Researcher: The target is CueR, a bacterial helix-turn-helix transcriptional regulator, and the binder is an antibody Fv.

The target sequence is: MNIGDVSARTGLPAKTIRYYEDINLIKPLRDDNGYRRFREQDVHKLNFLGRARALGFTIEDCRTLLALYEDETRASADVKQVARDHLAQVEAKIADLNAMRETLSHLIDACAGDDRPDCPILQDLGGKG

The starting design is: VH: QVQLVQSGAEVKKPGASVKVSCKASGYISIDSIIHWVRQAPGQGLEWMGYILLSIGLTKYNEKFKGKATMTSDTSASTAYMELSSLRSDDTAVYYCARDDFFDPYALDYWGQGTTVTVSS VL: DIVMTQSPSTLSASVGDRVTITCKASQSIDKYVAWYQQKPGKAPKLLISDASKLQSGVPSRFSGSGSGTEFTLTISSLQPDDFATYFCQQSLESPLTFGQGTKLEIK

Predicted structure:
């Protein structure tokens, strides 16, 4: 399977697949002519990387998770712990964003949106302390 | 936004070395790659290599292996490039540049450049 | 290494002209080309990625097209601020490689 086929199957741009090889996240085989040859397991790793990056895992988290994925003696508890730690960070960010959304929604509803200079949005951003 | 601020111009004699710095200000991801690109007087752009700031992983253009050494200080958000055994044909402007996290190999932010002049 | 051959090397034009700069890759690079503008004494500025994706803040008179081995940068109505040197770059793989540049001068 060549890089073009893999790009189509994974939805990853070919330059992203080459980038992951450059930073040692994947290591495809090479054929007799030096062209990349991807096995089914390489495609699974690339799909894994695409999903992990979309979830906000860092490149180093991805290295850890791929190492655990390939280790047949792994404890599923170790994988679960990495995922739990990341989920906690994502949940905290969602809570922050929800709080921000609520604040902005309230300020927008309270702002007259006319020619008068009084504006709760500016008052909140200025920080009454 | 992201800004890349490089160290100042350097004048060196043949055989000396020089270390150029590239400090990122603003938000920069731990996953960021800093590329180094040189431009000799009146000439085009030439990619020298990159460094991945998170773990210091480097890749060099074969032409510059043994000439350039790239390092980083992640806590200071700073990349470095050292040029050794300088010759007159190392005279150039040296740029650092970042690629977009979701658009690899496209260099969306550039430092102002560091002029290195090697003269006897 | 993927060689990028850019033409013309120098282009003379007047304000209001439509100009086209061409870049040819030594092998297929799909759409993975970037275009940069560089003014004297300044760093390059990314204009376009992935052949046609206009970067934020870049005027709409700039456009890019092409795929495979041949790519173009077009400025539909040249402005005084557009007189500069332009570079293409293949963004498919390392080592990254640039065209030799096109200097756009006032006629």
């Amino acid at each position: 399977m060549n890089i073009g086929d893999v790009s189509a199957r994974t939805g990853l741009p070919a330059k992203t697949i080459r980038y992951y090889e450059d930073i040692n996240l994947i290591k495809p085989l090479r054929d007799d002519n030096g062209y990349r040859r991807f096995r089914e397991q390489d495609v699974h790793k690339l799909n894994f990387l695409g999903r992990a990056r979309a979830l906000g895992f860092t490149i180093e988290d991805c290295r850890t998770l791929l190492a655990l994925y390939e280790d047949e003696t792994r404890a599923s508890a170790d994988v679960k712990q990495v995922a739990r730690d990341h989920l906690a960070q994502v949940e905290a960010k969602i809570a922050d964003l929800n709080a921000m959304r609520e604040t902005l929604s309230h300020l927008i509803d309270a702002c007259a949106g006319d020619d008068r200079p009084d504006c709760p949005i500016l008052q909140d951003l200025g920080g009454k302390g | 936004q992201v800004q890349l601020v490089q160290s100042g111009a350097e004048v060196k004699k043949p055989g000396a070395s020089v270390k150029v710095s590239c400090k990122a200000s603003g938000y920069i991801s731990i996953d960021s790659i800093i590329h180094w690109v040189r431009q000799a007087p009146g000439q085009g752009l030439e990619w020298m290599g990159y460094i991945l700031l998170s773990i210091g992983l480097t890749k060099y253009n074969e032409k510059f292996k043994g000439k350039a050494t790239m390092t980083s200080d992640t806590s200071a958000s700073t990349a470095y490039m050292e040029l050794s055994s300088l010759r007159s044909d190392d005279t150039a402007v040296y740029y650092c540049a970042r690629d977009d996290f979701f658009d690899p190999y496209a260099l969306d932010y550039w430092g102002q450049g560091t002029t290195v002049t090697v003269s006897s | 290494d993927i060689v990028m051959t850019q033409s013309p090397s120098t282009l003379s034009a007047s304000v209001g002209d439509r100009v086209t700069i061409t870049c040819k890759a030594s092998q297929s690079i799909d759409k993975y080309v970037a275009w940069y503008q560089q003014k004297p004494g300044k760093a390059p500025k990314l204009l376009i990625s992935d052949a046609s994706k206009l970067q934020s803040g870049v005027p709409s008179r700039f456009s890019g097209s092409g795929s495979g081995t041949e790519f173009t940068l077009t400025i539909s109505s040249l402005q005084p601020d557009d007189f500069a040197t332009y570079f293409c770059q293949q963004s498919l793989e390392s080592p990254l490689t640039f065209g030799q540049g096109t200097k756009l001068e006032i006629k």

Where does the antibody sit?

Modeller: On a mostly helical site. One stretch offers positive K15 and R18, negative D22, and packing surfaces at P13, A14, Y19 and I23. Another contributes R53, T58 and I59. Target residues have no prefix, while H: and L: mark the antibody's heavy and light chains, each numbered sequentially. Every structure and every effect on binding here is a computational prediction, with nothing measured.

Researcher: The first round is H:D31W. This CDR-H1 aspartate rests against T58 and I59 and hydrogen-bonds to the I59 backbone. Does the swap compromise binding relative to the start, our working design?

Modeller: Yes, it is predicted to compromise it, so the aspartate stays. The variant has no reliable pose. Tryptophan may be too bulky here, and its side chain cannot accept a hydrogen bond as aspartate does.

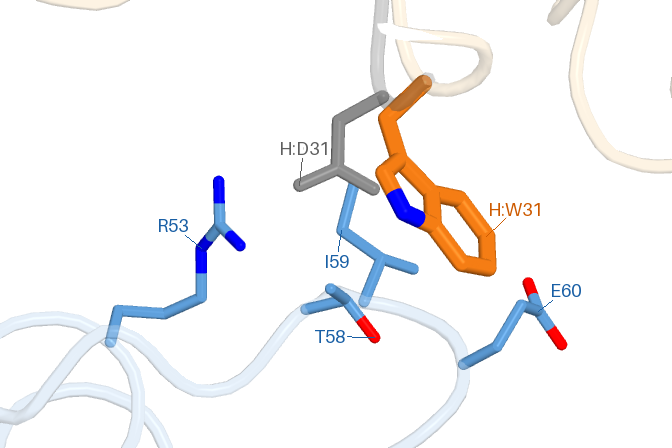
H:D31W is overlaid on the earlier pose near R53, T58, I59 and E60, with the old side chain gray, the new one orange and target residues blue. Each close-up shows one of several predicted models, with close polar atoms joined by dashes; the text goes by what most predictions agree on, which may be fewer bonds.

Researcher: Next, H:D31F comes with H:D103N, which replaces a CDR-H3 aspartate salt-bridged to K15. Is this variant an improvement over the working design?

Modeller: No, it's a predicted step backward, and its placement is uncertain. Phenylalanine cannot supply the hydrogen bond to I59, and asparagine has no charge to offer K15. Either loss could be responsible.

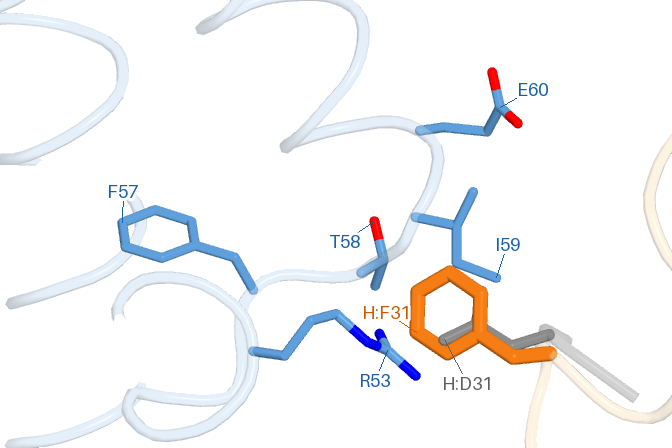
H:D31F is overlaid on the earlier pose beside R53, F57, T58, I59 and E60.

Researcher: Now take H:D31N with L:Y32I. The CDR-L1 tyrosine lies against P13 and K15. If this variant were made, would it lose grip on the target?

Modeller: Yes, its grip is expected to loosen. No dependable pose emerges. Asparagine keeps roughly the shape of H:D31 without its charge, while isoleucine removes a broad ring, and the pair doesn't separate those effects.

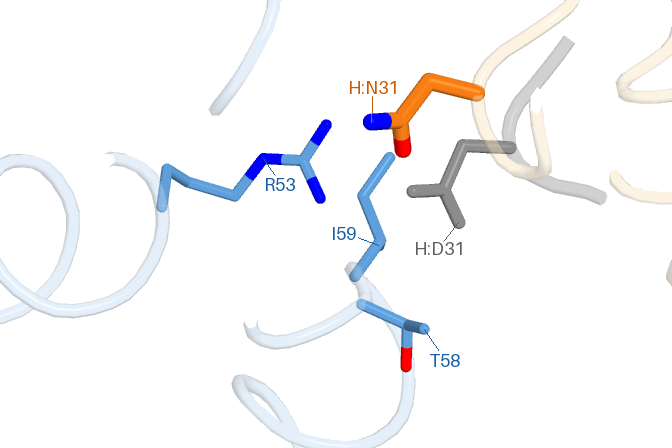
H:D31N is superimposed on the earlier pose with R53, T58 and I59.

Researcher: H:D31L is paired with H:P104D. The proline contacts Y19, and its backbone hydrogen-bonds to K15. Do these swaps bring about stronger binding?

Modeller: No, predicted binding weakens, and the new contacts are unresolved. Leucine removes a polar group beside I59, and aspartate puts a charge where a rigid ring meets Y19. Both plausibly hurt.

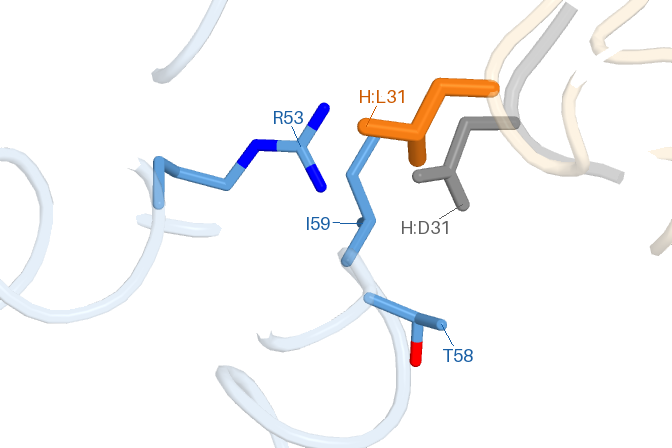
H:D31L is laid onto the earlier pose next to R53, T58 and I59.

Researcher: H:D99S and H:F102E change CDR-H3 residues that have no consistent contact with the target. Does binding get worse or better?

Modeller: Better, most likely, so both swaps enter the working design. H:S99 still makes no consistent contact, and H:E102 only grazes K15. Elsewhere, H:I30 gains packing with T58, as does H:K59 with D22. H:Y50 loses its bond to the D22 backbone, H:P104 its bond to K15, and L:Y32 its contact with P13. This mixed exchange doesn't clearly explain the gain, though the loop may settle more favorably.

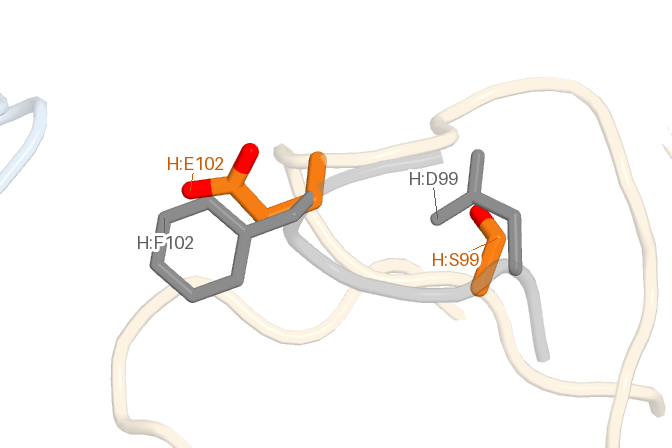
H:F102E and H:D99S are shown with no target residue near enough to draw.

Researcher: H:L57N replaces a CDR-H2 leucine lying against I23, and L:S91G a serine that just brushes K15. Estimate whether the pair improves, impairs or maintains binding.

Modeller: It likely impairs it severely. The variant cannot be placed with confidence. Asparagine is probably a poor partner for nonpolar I23, and glycine may also loosen CDR-L3.

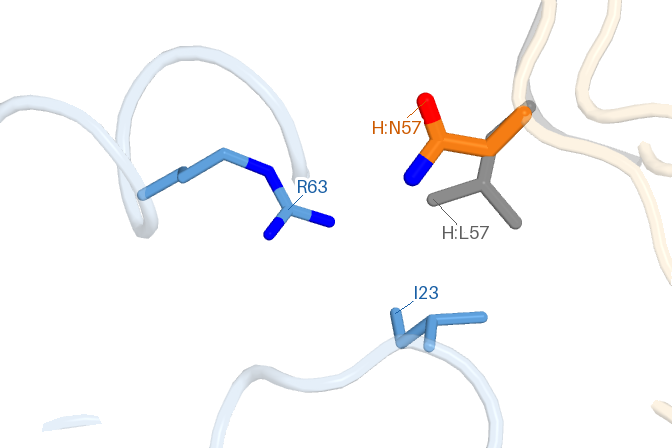
H:L57N is shown with I23 and R63.

Researcher: In the working design, H:L52 touches I59 and L:S94 hydrogen-bonds to D22. Do H:L52F and L:S94I together compromise binding?

Modeller: Yes, badly, according to the prediction, which offers no trustworthy pose. Isoleucine has no hydroxyl for D22, and phenylalanine could crowd I59. The blame can't be assigned to one swap.

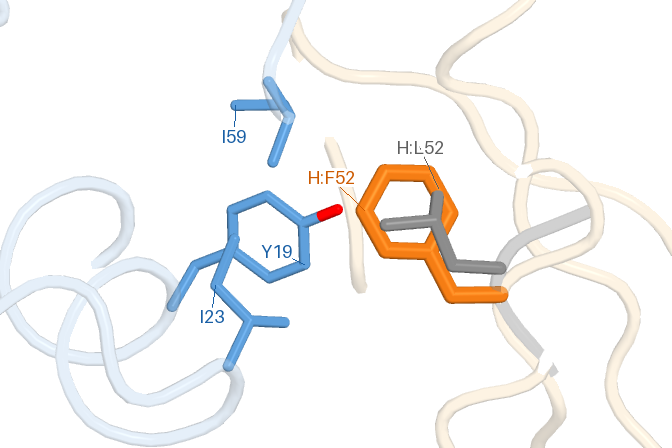
H:L52F appears among Y19, I23 and I59.

Researcher: L:S94M changes only that serine bonded to D22. Is it an improvement over the working design?

Modeller: No, it's a large predicted step backward, with no settled pose. This isolates the position, and suggests that a longer, nonpolar side chain cannot stand in for a small hydrogen-bond donor beside the carboxylate.

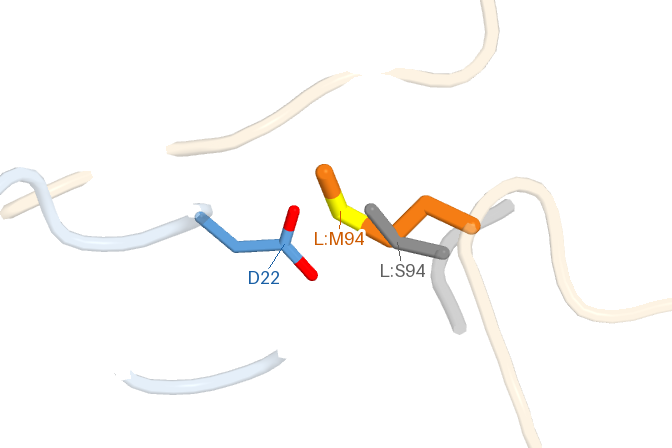
L:S94M is shown beside D22.

Researcher: H:D103Y replaces the aspartate paired with K15, and L:L92W a leucine nestled against A14, K15 and R18. Would this variant lose grip?

Modeller: Yes, its modelled grip loosens sharply. Its contacts are uncertain, but tyrosine cannot form the salt bridge, and tryptophan may not fit the leucine's space.

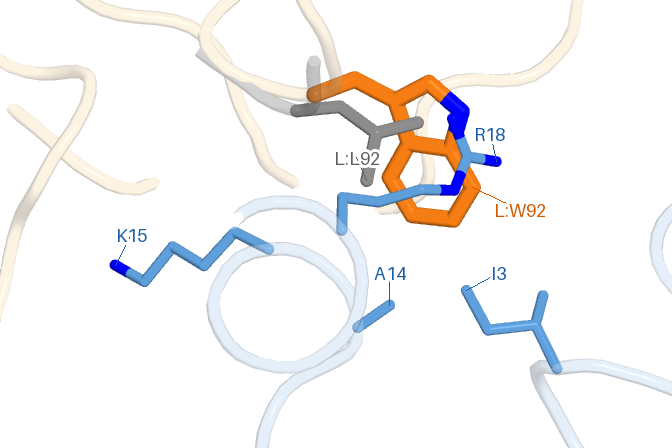
L:L92W is overlaid on the earlier pose near I3, A14, K15 and R18.

Researcher: L:S94T returns to the serine that bonds to D22. Does it bring about stronger binding than the working design's?

Modeller: No, computed binding weakens, though less than with methionine. Threonine keeps the bond to D22, and H:I55 gains contact with R63, so the contacts alone don't explain the loss. Taken together, the variants here suggest that both the hydroxyl and serine's small size matter.

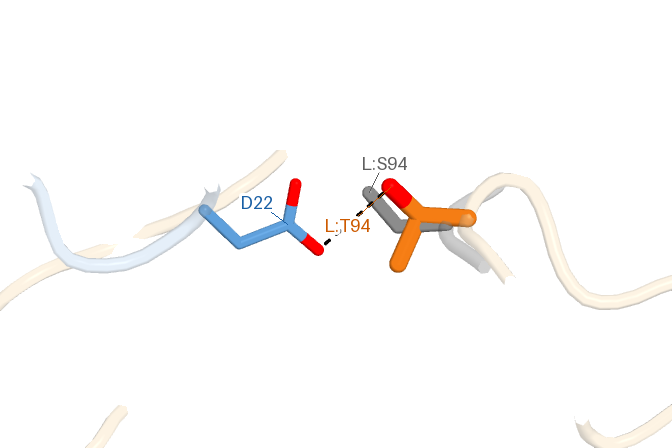
L:S94T is shown next to D22.

Researcher: L:E93 lies along R18 and forms a salt bridge with it. Can you tell me whether binding gets worse or better with L:E93K?

Modeller: Much worse, most likely. There is no reliable pose to inspect, but the simplest reading is that reversing the charge turns attraction to R18 into repulsion.

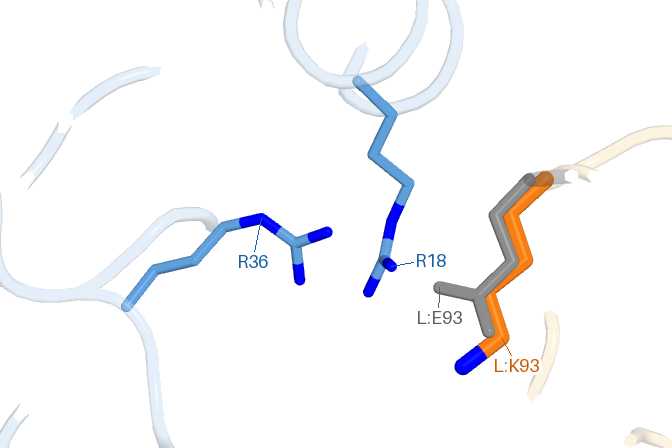
L:E93K is drawn with R18 and R36.

Researcher: In the working design, H:D31 has a salt bridge to R53, besides touching T58 and I59 and bonding to the I59 backbone. Estimate whether H:D31S improves, impairs or maintains binding.

Modeller: It likely impairs it greatly, leaving the pose undetermined. Serine is uncharged and probably too short to do the same work. Every variant that replaces this aspartate fares worse, and the lone swaps to tryptophan and serine suggest that its particular reach and charge matter.

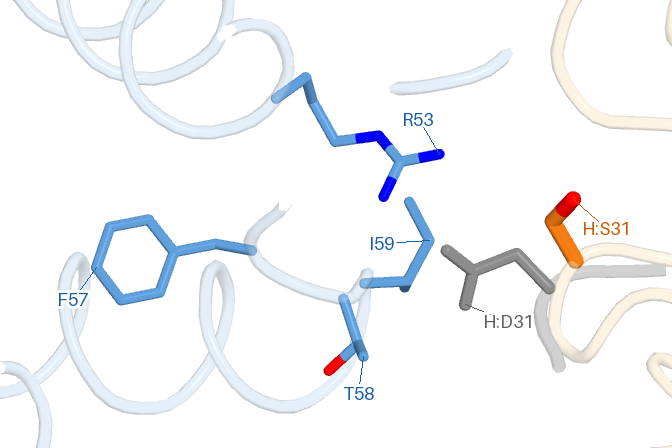
H:D31S appears with R53, F57, T58 and I59.

Researcher: H:F101 in CDR-H3 leans on R53. Does H:F101Y compromise binding?

Modeller: No, it is predicted to match the working design, which keeps phenylalanine. Tyrosine leans on R53 too, and its hydroxyl seems to add nothing useful.

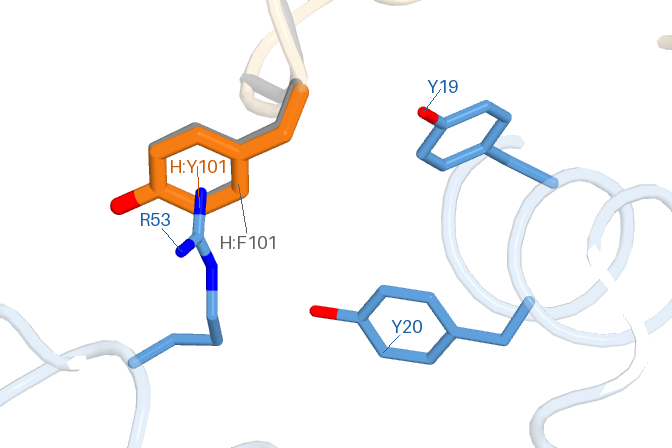
H:F101Y is shown among Y19, Y20 and R53.

Researcher: H:Y50K replaces a tyrosine now hydrogen-bonded to D22, and L:L92D the leucine against A14, K15 and R18. Is this variant an improvement?

Modeller: No, the prediction is a long step backward, without a credible pose. Both new charges look complementary to their neighbors, but may not repay the lost packing or the cost of shedding water. Lysine and arginine have long hydrocarbon stems, so a leucine can suit K15 and R18 well.

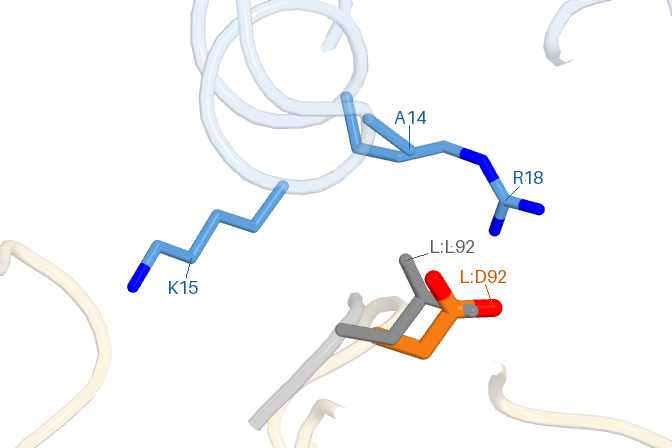
L:L92D is laid onto the earlier pose beside A14, K15 and R18.

Researcher: L:L92M changes that same leucine, together with H:Y27F at a position with no lasting target contact. Would this variant lose grip?

Modeller: Yes, its grip is expected to loosen. H:F27 likewise has no lasting contact, while L:M92 keeps R18 but loses A14 and K15. Branched leucine may fill this patch better, although an indirect effect of H:Y27F can't be excluded.

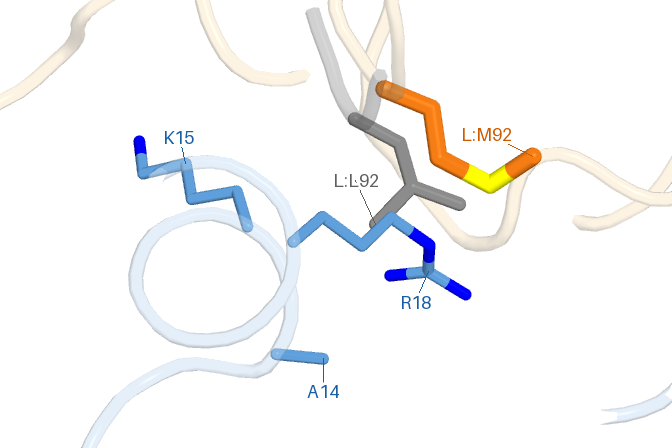
L:L92M is drawn with A14, K15 and R18.

Researcher: H:F101A removes the ring that leans on R53. Does it bring about stronger binding?

Modeller: Yes, stronger binding is predicted, and the swap joins the working design. The alanine contacts I59, and neighboring H:E102 gains a salt bridge with R53. A ring, whether phenylalanine or tyrosine, probably obstructs that pairing, so trimming one side chain lets another engage.

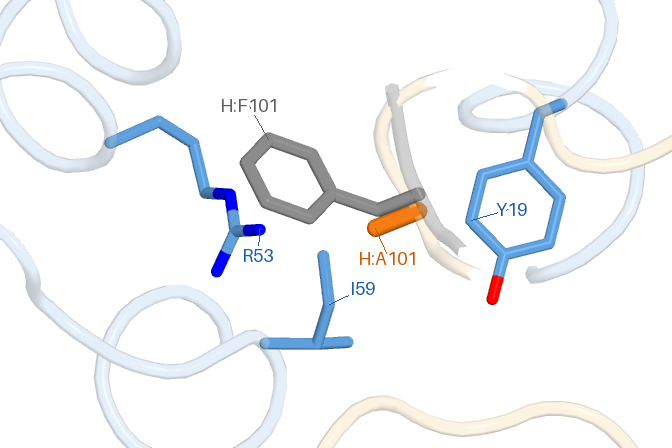
H:F101A is shown with Y19, R53 and I59.

Researcher: H:I30P replaces an isoleucine resting on T58, and L:D30E an aspartate with no regular target contact. Does binding get worse or better?

Modeller: Better, most likely, and both swaps are kept. H:P30 still rests on T58, L:E30 only skims A14, and H:I55 gains contact with R63. Proline may steady the loop next to H:D31, but neither swap is isolated, and the contacts leave the cause open.

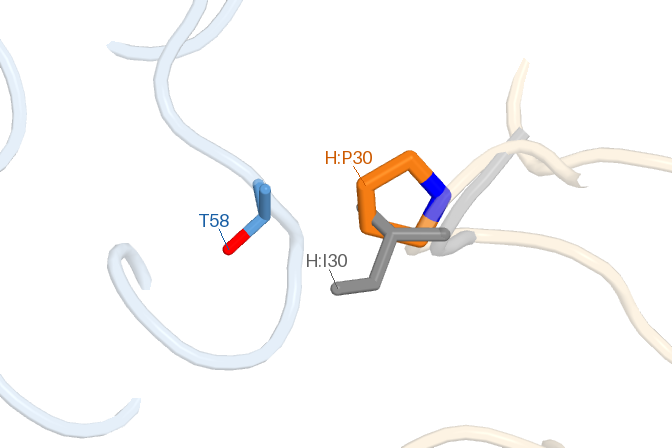
H:I30P is shown beside T58.

Researcher: Which design comes out best overall?

Modeller: The one carrying H:I30P, H:D99S, H:F101A, H:F102E and L:D30E. Its predicted binding is far better than the start's, with moderate confidence in the modelled interface.

Its sequence is: VH: QVQLVQSGAEVKKPGASVKVSCKASGYISPDSIIHWVRQAPGQGLEWMGYILLSIGLTKYNEKFKGKATMTSDTSASTAYMELSSLRSDDTAVYYCARSDAEDPYALDYWGQGTTVTVSS VL: DIVMTQSPSTLSASVGDRVTITCKASQSIEKYVAWYQQKPGKAPKLLISDASKLQSGVPSRFSGSGSGTEFTLTISSLQPDDFATYFCQQSLESPLTFGQGTKLEIK

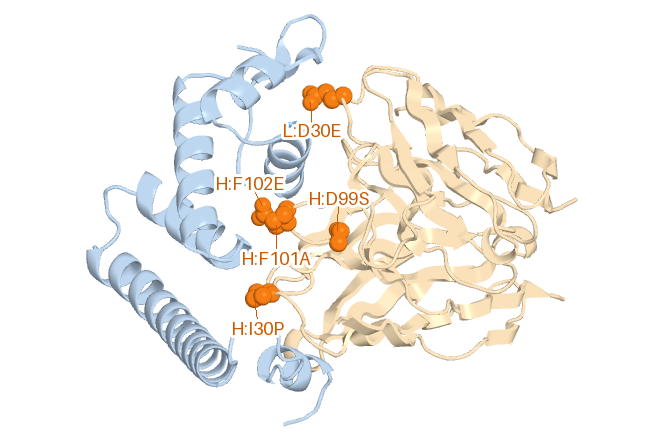
The whole final complex shows the target in pale blue and the binder in pale orange, with side chains that differ from the start as orange spheres.

Researcher: So what does this target want from a binder?

Modeller: The predictions favor acidic side chains facing its positive ones: H:D31 and H:E102 at R53, H:D103 and L:D50 at K15, and L:E93 at R18. H:D31 also bonds to the I59 backbone. Around D22 they favor a small hydroxyl at L:S94, alongside hydrogen bonds from H:Y50 and H:Y105 and a salt bridge from H:K59.

Nonpolar packing completes the modelled interface, with L:L92 on A14, K15 and R18, H:L57 on I23, and H:I33, H:P104 and H:Y105 around Y19. H:P30 meets T58, H:I55 meets E60 and R63, and small H:A101 touches I59 while apparently leaving R53 accessible. Single swaps support the choices of H:D31, H:A101, L:E93 and L:S94, while the rest depend on paired swaps or contacts alone.

The predictions argue against replacing H:D31, reversing the charge of L:E93, enlarging L:S94 or returning a ring to H:A101. More tentatively, they also disfavor trading a well-packed side chain for a charged one just because an opposite charge is nearby.